Designing a nanobody against a CsbD-like protein

The target is a CsbD-like domain-containing protein from Bacteroidota: MDKLQLKGKWNQLKGAVKQEWADLTDDDLLYVEGKEDELLGRIQEKTGKAKDELLTWLDKKIKDLD

The starting binder is a nanobody: QVQLVESGGGLVQAGGSLRLSCAASRSIIEISTIGWYRQAPGKQRELVADITSRGSTNYADSVKGRFTIARDNAKNTAYLQMNSLKPEDTAVYYCNARHEIFRSFQLWGQGTQVTVSS

Here is the predicted structure of the unmutated complex.
Amino acid sequence: MDKLQLKGKWNQLKGAVKQEWADLTDDDLLYVEGKEDELLGRIQEKTGKAKDELLTWLDKKIKDLD
Amino acid sequence: QVQLVESGGGLVQAGGSLRLSCAASRSIIEISTIGWYRQAPGKQRELVADITSRGSTNYADSVKGRFTIARDNAKNTAYLQMNSLKPEDTAVYYCNARHEIFRSFQLWGQGTQVTVSS
């Protein structure tokens, strides 16, 4: 994935994230360009998943949206 | 979990060549800036070369013209071709992968020893 894919597809990815981890809220998933590390941190905090696991999952989902 | 594994280090005479490899999972290499760093005994770790996901390269002045960094995303591997090796190139070489969007995420390998004898 690259930054344009993430930015352009975040609303679709957010839906998939909420389906996978129902405890995440819209506030947890607020996307701000330049603050992607904070977004990943909020997801990690609530899911307990390792960063590499979350990043692998996100990359797969963004590729599946094509 | 994803890990970086370096290989290709060893002992070589001055003027010789070595090719280092750094292997990882496909998603990490493809979407990361891959860097080679080195650390000689008693010195700080220093950047040797890096290559972005889009193929832009950067080299330390001390290795320009002698070392070439490359990536093969199909094999999920990055390479450092080291030519015209000098004794001052002796160090432990580390591979690093830093995510280009989630920049707090990075991986380090365990290192591979390169020893250049005069």

The site is mostly helical. The binder's third variable loop, CDR3, places Phe102 against target Leu6, Glu36, Leu40 and Leu55, and hydrogen-bonds through its backbone to target Asp37. In CDR1, binder Glu30 forms a salt bridge with target Lys63. Numbering is sequential along each chain, not by an antibody scheme.

All structures and binding outcomes here come from computation, not measurement. Each mutant is built on, and compared with, the best design so far, called the baseline.

The S27D/F102Y mutant, modelled with the target, is seemingly a much weaker binder. It has no reliable pose. In the baseline, binder Ser27 only grazes target Asp59, while Phe102 sits among target leucines. A repelling charge or a buried hydroxyl could be responsible, but their effects cannot be separated.

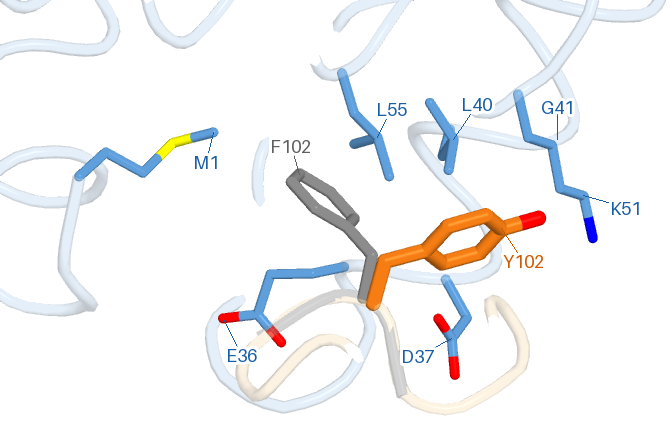
F102Y laid onto the baseline pose, with the old side chain gray, the new one orange and target residues, including Glu36, Leu40 and Leu55, blue. Only one of the repeated predictions is pictured each time, with dashes for its possible hydrogen bonds; a bond that most other predictions lack is treated as absent in the text.

Against the target, F105V makes for an essentially unchanged binder in the prediction. Valine at this CDR3 position still touches target Lys51 and Leu55 but no longer reaches Asp52, so the full ring appears dispensable. The baseline keeps Phe105.

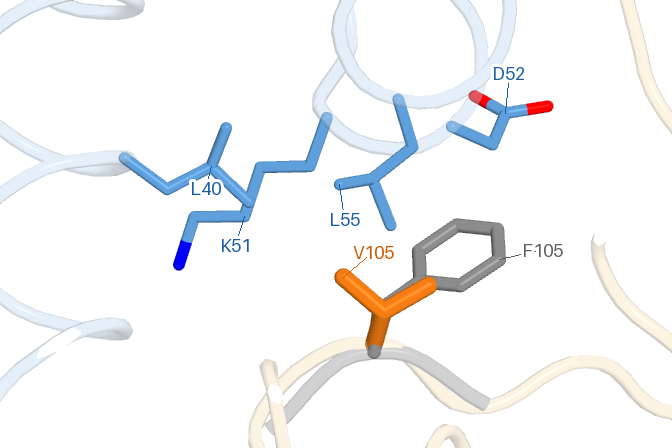
F105V beside target Lys51, Asp52 and Leu55.

For S104G, the predicted consequence for complex formation is a gain. Glycine gives up serine's side-chain hydrogen bonds to target Asp37 and Lys51 but keeps the backbone bond to Asp37. Elsewhere, binder Val2 packs against target Asp52, binder Arg26 forms a salt bridge with it, and binder Ile31 leaves target Met1. Glycine's flexibility may let CDR3 settle more comfortably. This mutant becomes the baseline.

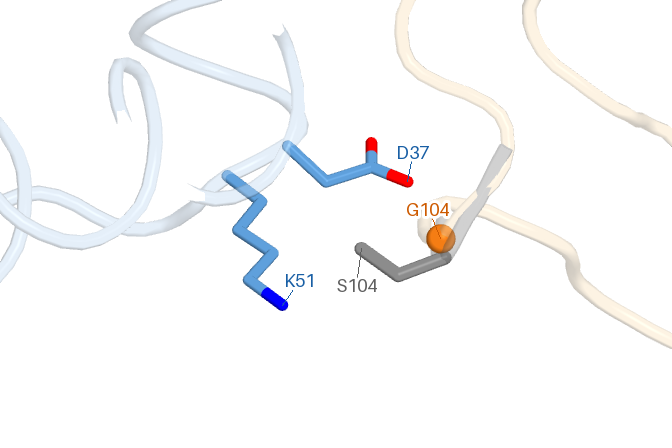
S104G beside target Asp37 and Lys51.

Binding after F102L/F105N is predicted to be much weaker, and no dependable complex emerges. Leucine offers less surface to the target's leucine patch, while asparagine puts a polar amide where a ring meets target Lys51, Asp52 and Leu55. The earlier tolerance of valine at 105 casts suspicion on 102, but asparagine may also contribute.

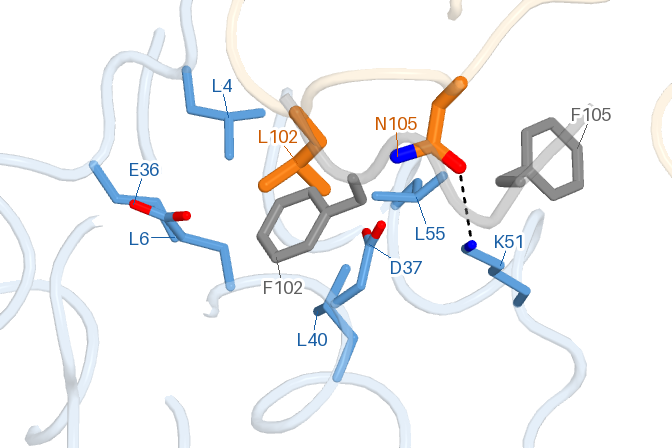
F102L/F105N with target Leu6, Leu40, Lys51 and Leu55.

The S27G/H99F mutant, modelled in complex, appears to bind far more weakly. Its placement is uncertain. Binder Ser27 has no lasting contact in the baseline, whereas His99 in CDR3 rests on target Leu55. Glycine might loosen CDR1, or phenylalanine might fit poorly where the smaller, polar histidine sits.

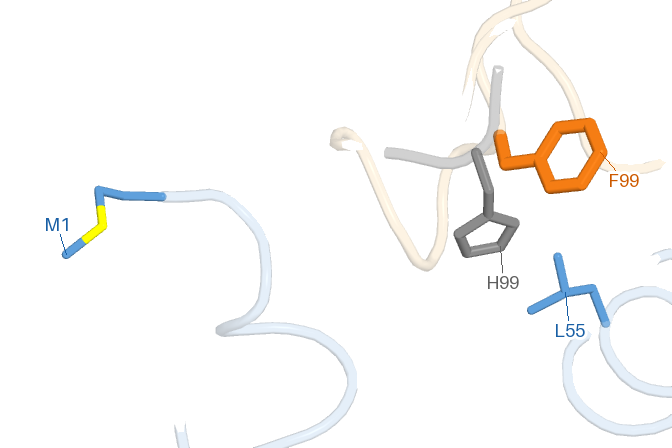
H99F near target Met1 and Leu55.

Against the target, I101L makes for a worse predicted binder. Ile101 in CDR3 touches target Met1, Asp2, Lys3, Leu6 and Glu36, and leucine keeps only Met1 and Leu6. The salt bridge from binder Arg26 also disappears. Binder Ile28 gains packing with target Leu55, and binder His99 a hydrogen bond to target Asp59, but in this setting these apparently do not compensate.

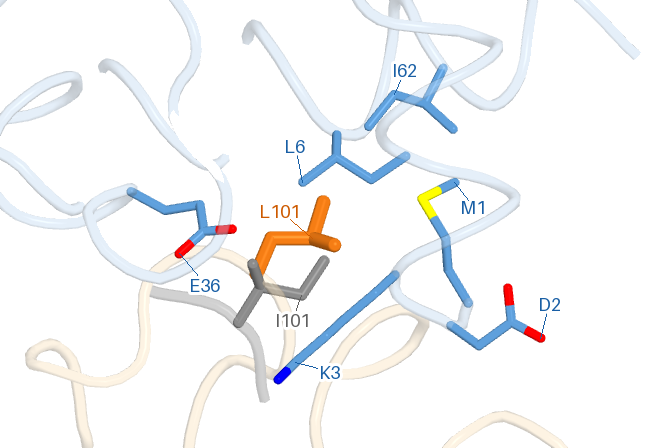
I101L with target Met1, Asp2, Lys3, Leu6 and Glu36.

For I101K, the computed consequence for binding is a large loss, with no trustworthy pose. Although target Asp2 and Glu36 are nearby, lysine also brings its charge toward target Leu6 and Lys3. The position probably needs nonpolar packing more than a possible salt bridge.

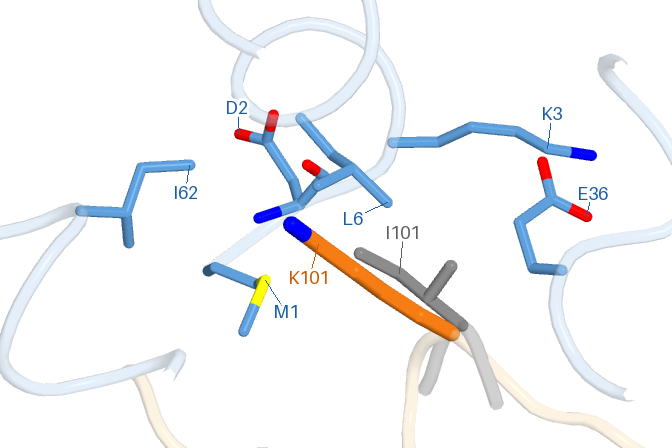
I101K laid onto the baseline pose, near target Asp2, Lys3, Leu6 and Glu36.

Binding after I31V/R103H is expected to be far weaker, and the model cannot settle on a placement. Valine shortens a CDR1 side chain that lies against target Leu55 and Asp59. Binder Arg103 holds target Asp37 through its backbone, so any harm from histidine may come through loop shape. Neither substitution is isolated.

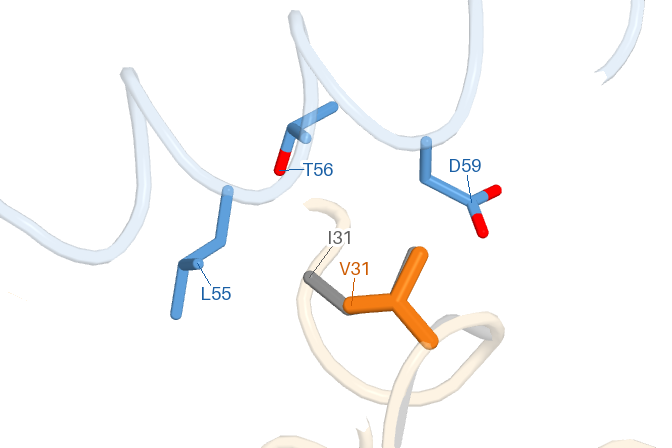
I31V laid onto the baseline pose, beside target Leu55, Thr56 and Asp59.

The E30T/I31L mutant, modelled with the target, is seemingly a stronger binder. Binder Glu30 pairs with target Lys63 but also lies near the like charge of Asp59. Threonine removes that conflict while still touching Lys63. Binder Leu31 meets target Leu4, Asp59 and Ile62, leaving Leu55. The pose shifts: binder His99 hydrogen-bonds to target Asp59, and binder Arg26 and Arg54 lose their salt bridges. Charge relief and repacking may both help, and the pair enters the baseline.

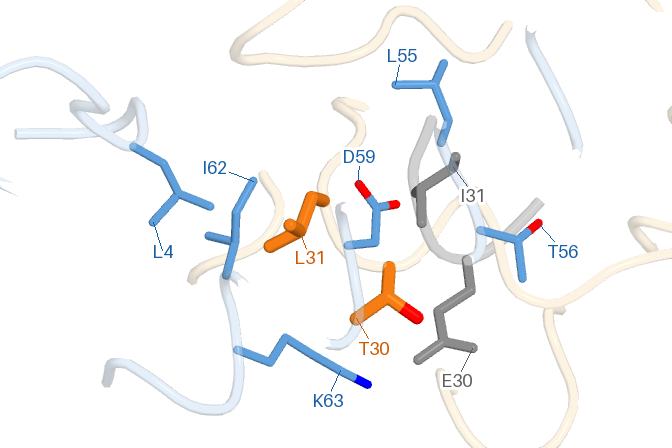
E30T/I31L with target Leu4, Asp59, Ile62 and Lys63.

Against the target, S56H makes for much the same binder, as computed. This CDR2 position trades a hydrogen bond to target Asp2 for packing against Met1, which binder Thr52 now also touches. The exchange seems even, and Ser56 stays.

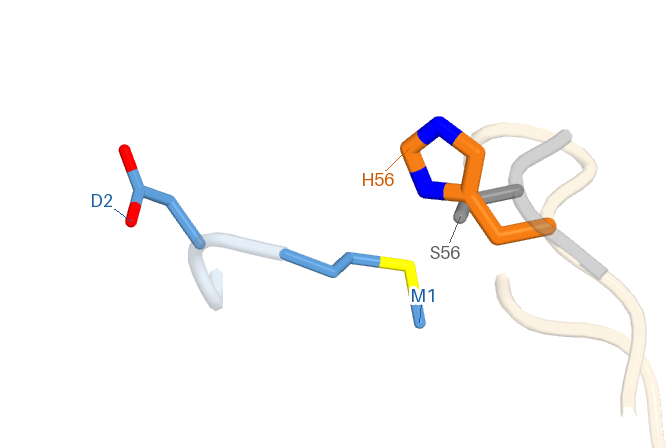
S56H beside target Met1 and Asp2.

For S56Q/F105Y, the prediction is no real difference in complex formation. Binder Gln56 loses the bond to target Asp2, while Tyr105 preserves the contacts with target Lys51, Asp52 and Leu55. Both positions look tolerant, and the baseline stands.

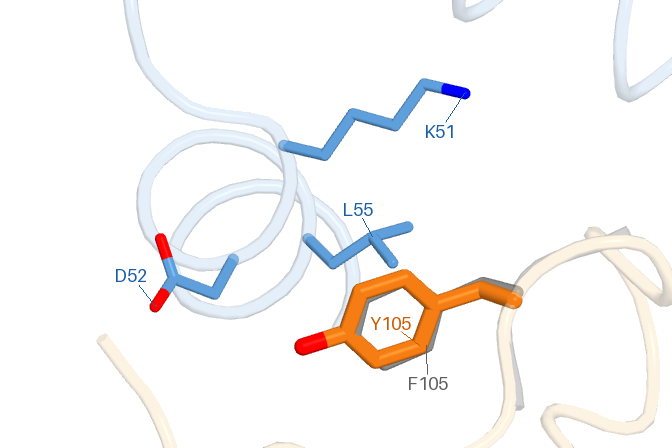
F105Y beside target Lys51, Asp52 and Leu55.

Binding after T30G/E100Y is modelled as much weaker, without a convincing pose. Glycine removes the side chain resting on target Lys63, and tyrosine adds bulk where CDR3 only skims target Asp2, Lys3 and Leu4. Lost packing and crowding are both plausible causes.

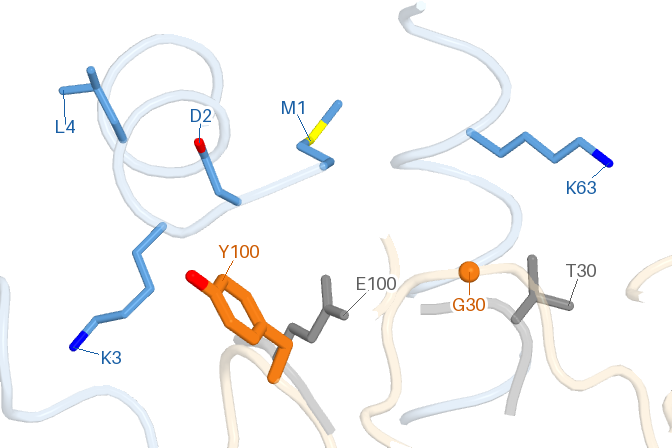
T30G/E100Y with target Asp2, Lys3, Leu4 and Lys63.

The R26H/F102N mutant, modelled in complex, seems a far weaker binder. No clear arrangement emerges. Arg26 in CDR1 now has only marginal contact, whereas binder Phe102 nestles against target Glu36, Leu40, Leu55 and Leu58. A small polar amide in that greasy patch is the likelier problem, though it is not tested alone.

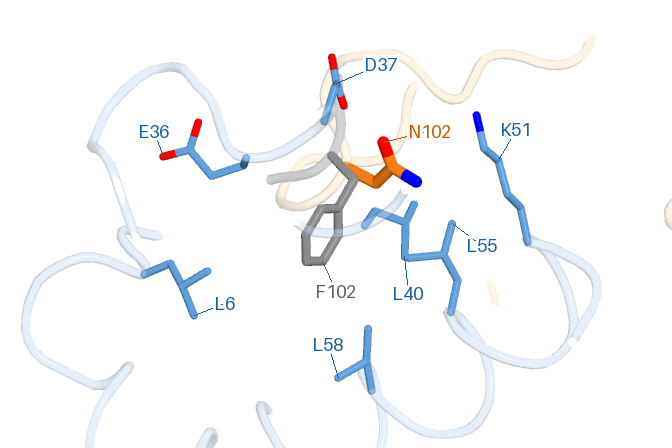
F102N laid onto the baseline pose, among target Glu36, Leu40, Leu55 and Leu58.

Against the target, L31R makes for a worse binder in the model. Arginine still touches target Asp59 and Ile62 but loses Leu4 and forms no salt bridge of its own. Binder Arg54 regains its bridge to target Asp2, yet nonpolar packing at position 31 appears to be worth more.

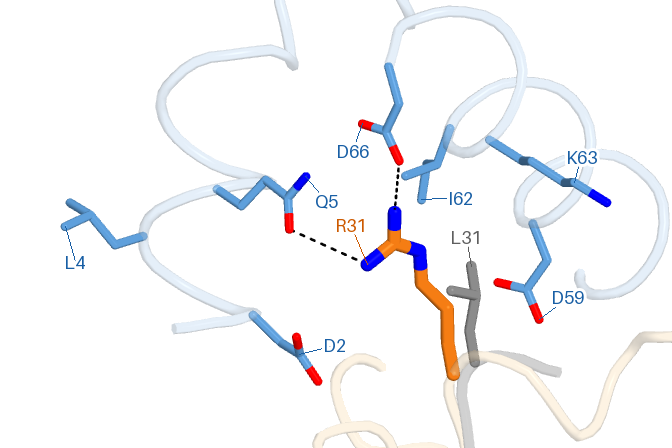
L31R near target Leu4, Asp59 and Ile62.

For I101L, now made on the baseline carrying Thr30 and Leu31, the predicted consequence for binding is a large gain. Leucine keeps target Leu6 and Glu36, leaves Leu4 and Ile62, and reaches Trp10. The pose shifts again: binder Ser27 hydrogen-bonds to target Asp59 and Lys63 and lies against Lys60, while binder Leu31 and His99 release Asp59. The same substitution is unfavorable before the CDR1 changes, so leucine's shape probably pays off only once the binder has been repositioned. This mutant becomes the baseline.

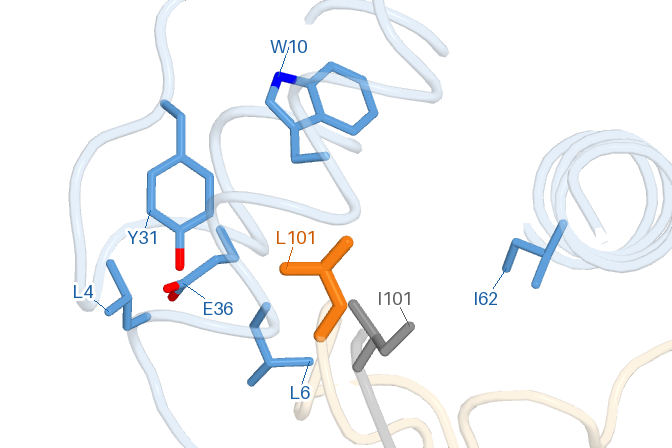
I101L with target Leu6, Trp10 and Glu36.

Binding after I29V/R103Y is predicted to be much weaker, and the complex is poorly defined. Both original residues bond through their backbones, binder Ile29 to target Asp59 and binder Arg103 to target Asp37. The new residues could in principle do the same, so the contacts do not explain the loss.

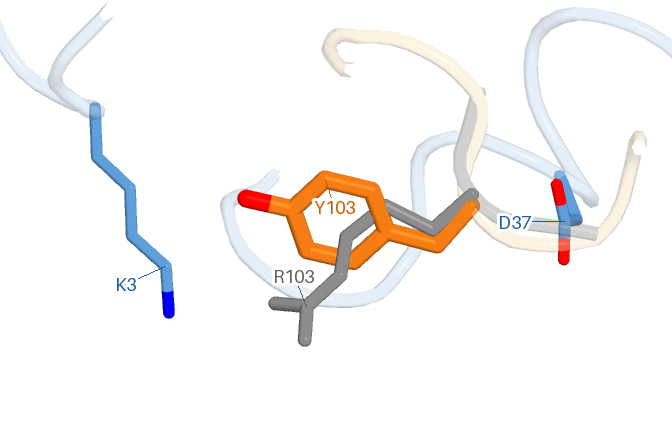
R103Y near target Lys3 and Asp37.

The best design overall carries E30T/I31L/I101L/S104G, has a confidently modelled interface, and is predicted to bind far better than the start: QVQLVESGGGLVQAGGSLRLSCAASRSIITLSTIGWYRQAPGKQRELVADITSRGSTNYADSVKGRFTIARDNAKNTAYLQMNSLKPEDTAVYYCNARHELFRGFQLWGQGTQVTVSS

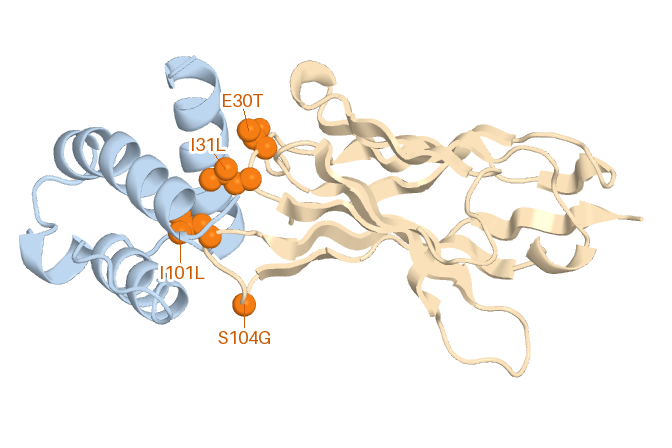
The final complex, with the target pale blue, the binder pale orange and E30T/I31L/I101L/S104G as orange spheres.

Against this target, the predictions favor a hydrophobic CDR3 tip. Binder Phe102 covers target Trp10, Leu39, Leu40, Leu55 and Leu58, and Leu101 joins it against Leu6 and Trp10, a benefit seen only alongside Thr30 and Leu31. The backbone at binder positions 103 and 104 holds target Asp37, with glycine preferred to serine at 104. In CDR1, the favored arrangement has small, uncharged polar residues at 27 and 30 bonding to target Asp59, and leucine at 31 against target Ile62. Binder position 56 is permissive, and 105 accepts phenylalanine, tyrosine or valine.

The predictions argue against positive charge at binder positions 31 and 101. They also favor keeping Phe102, Arg103 and His99, although the evidence for those comes only from paired substitutions.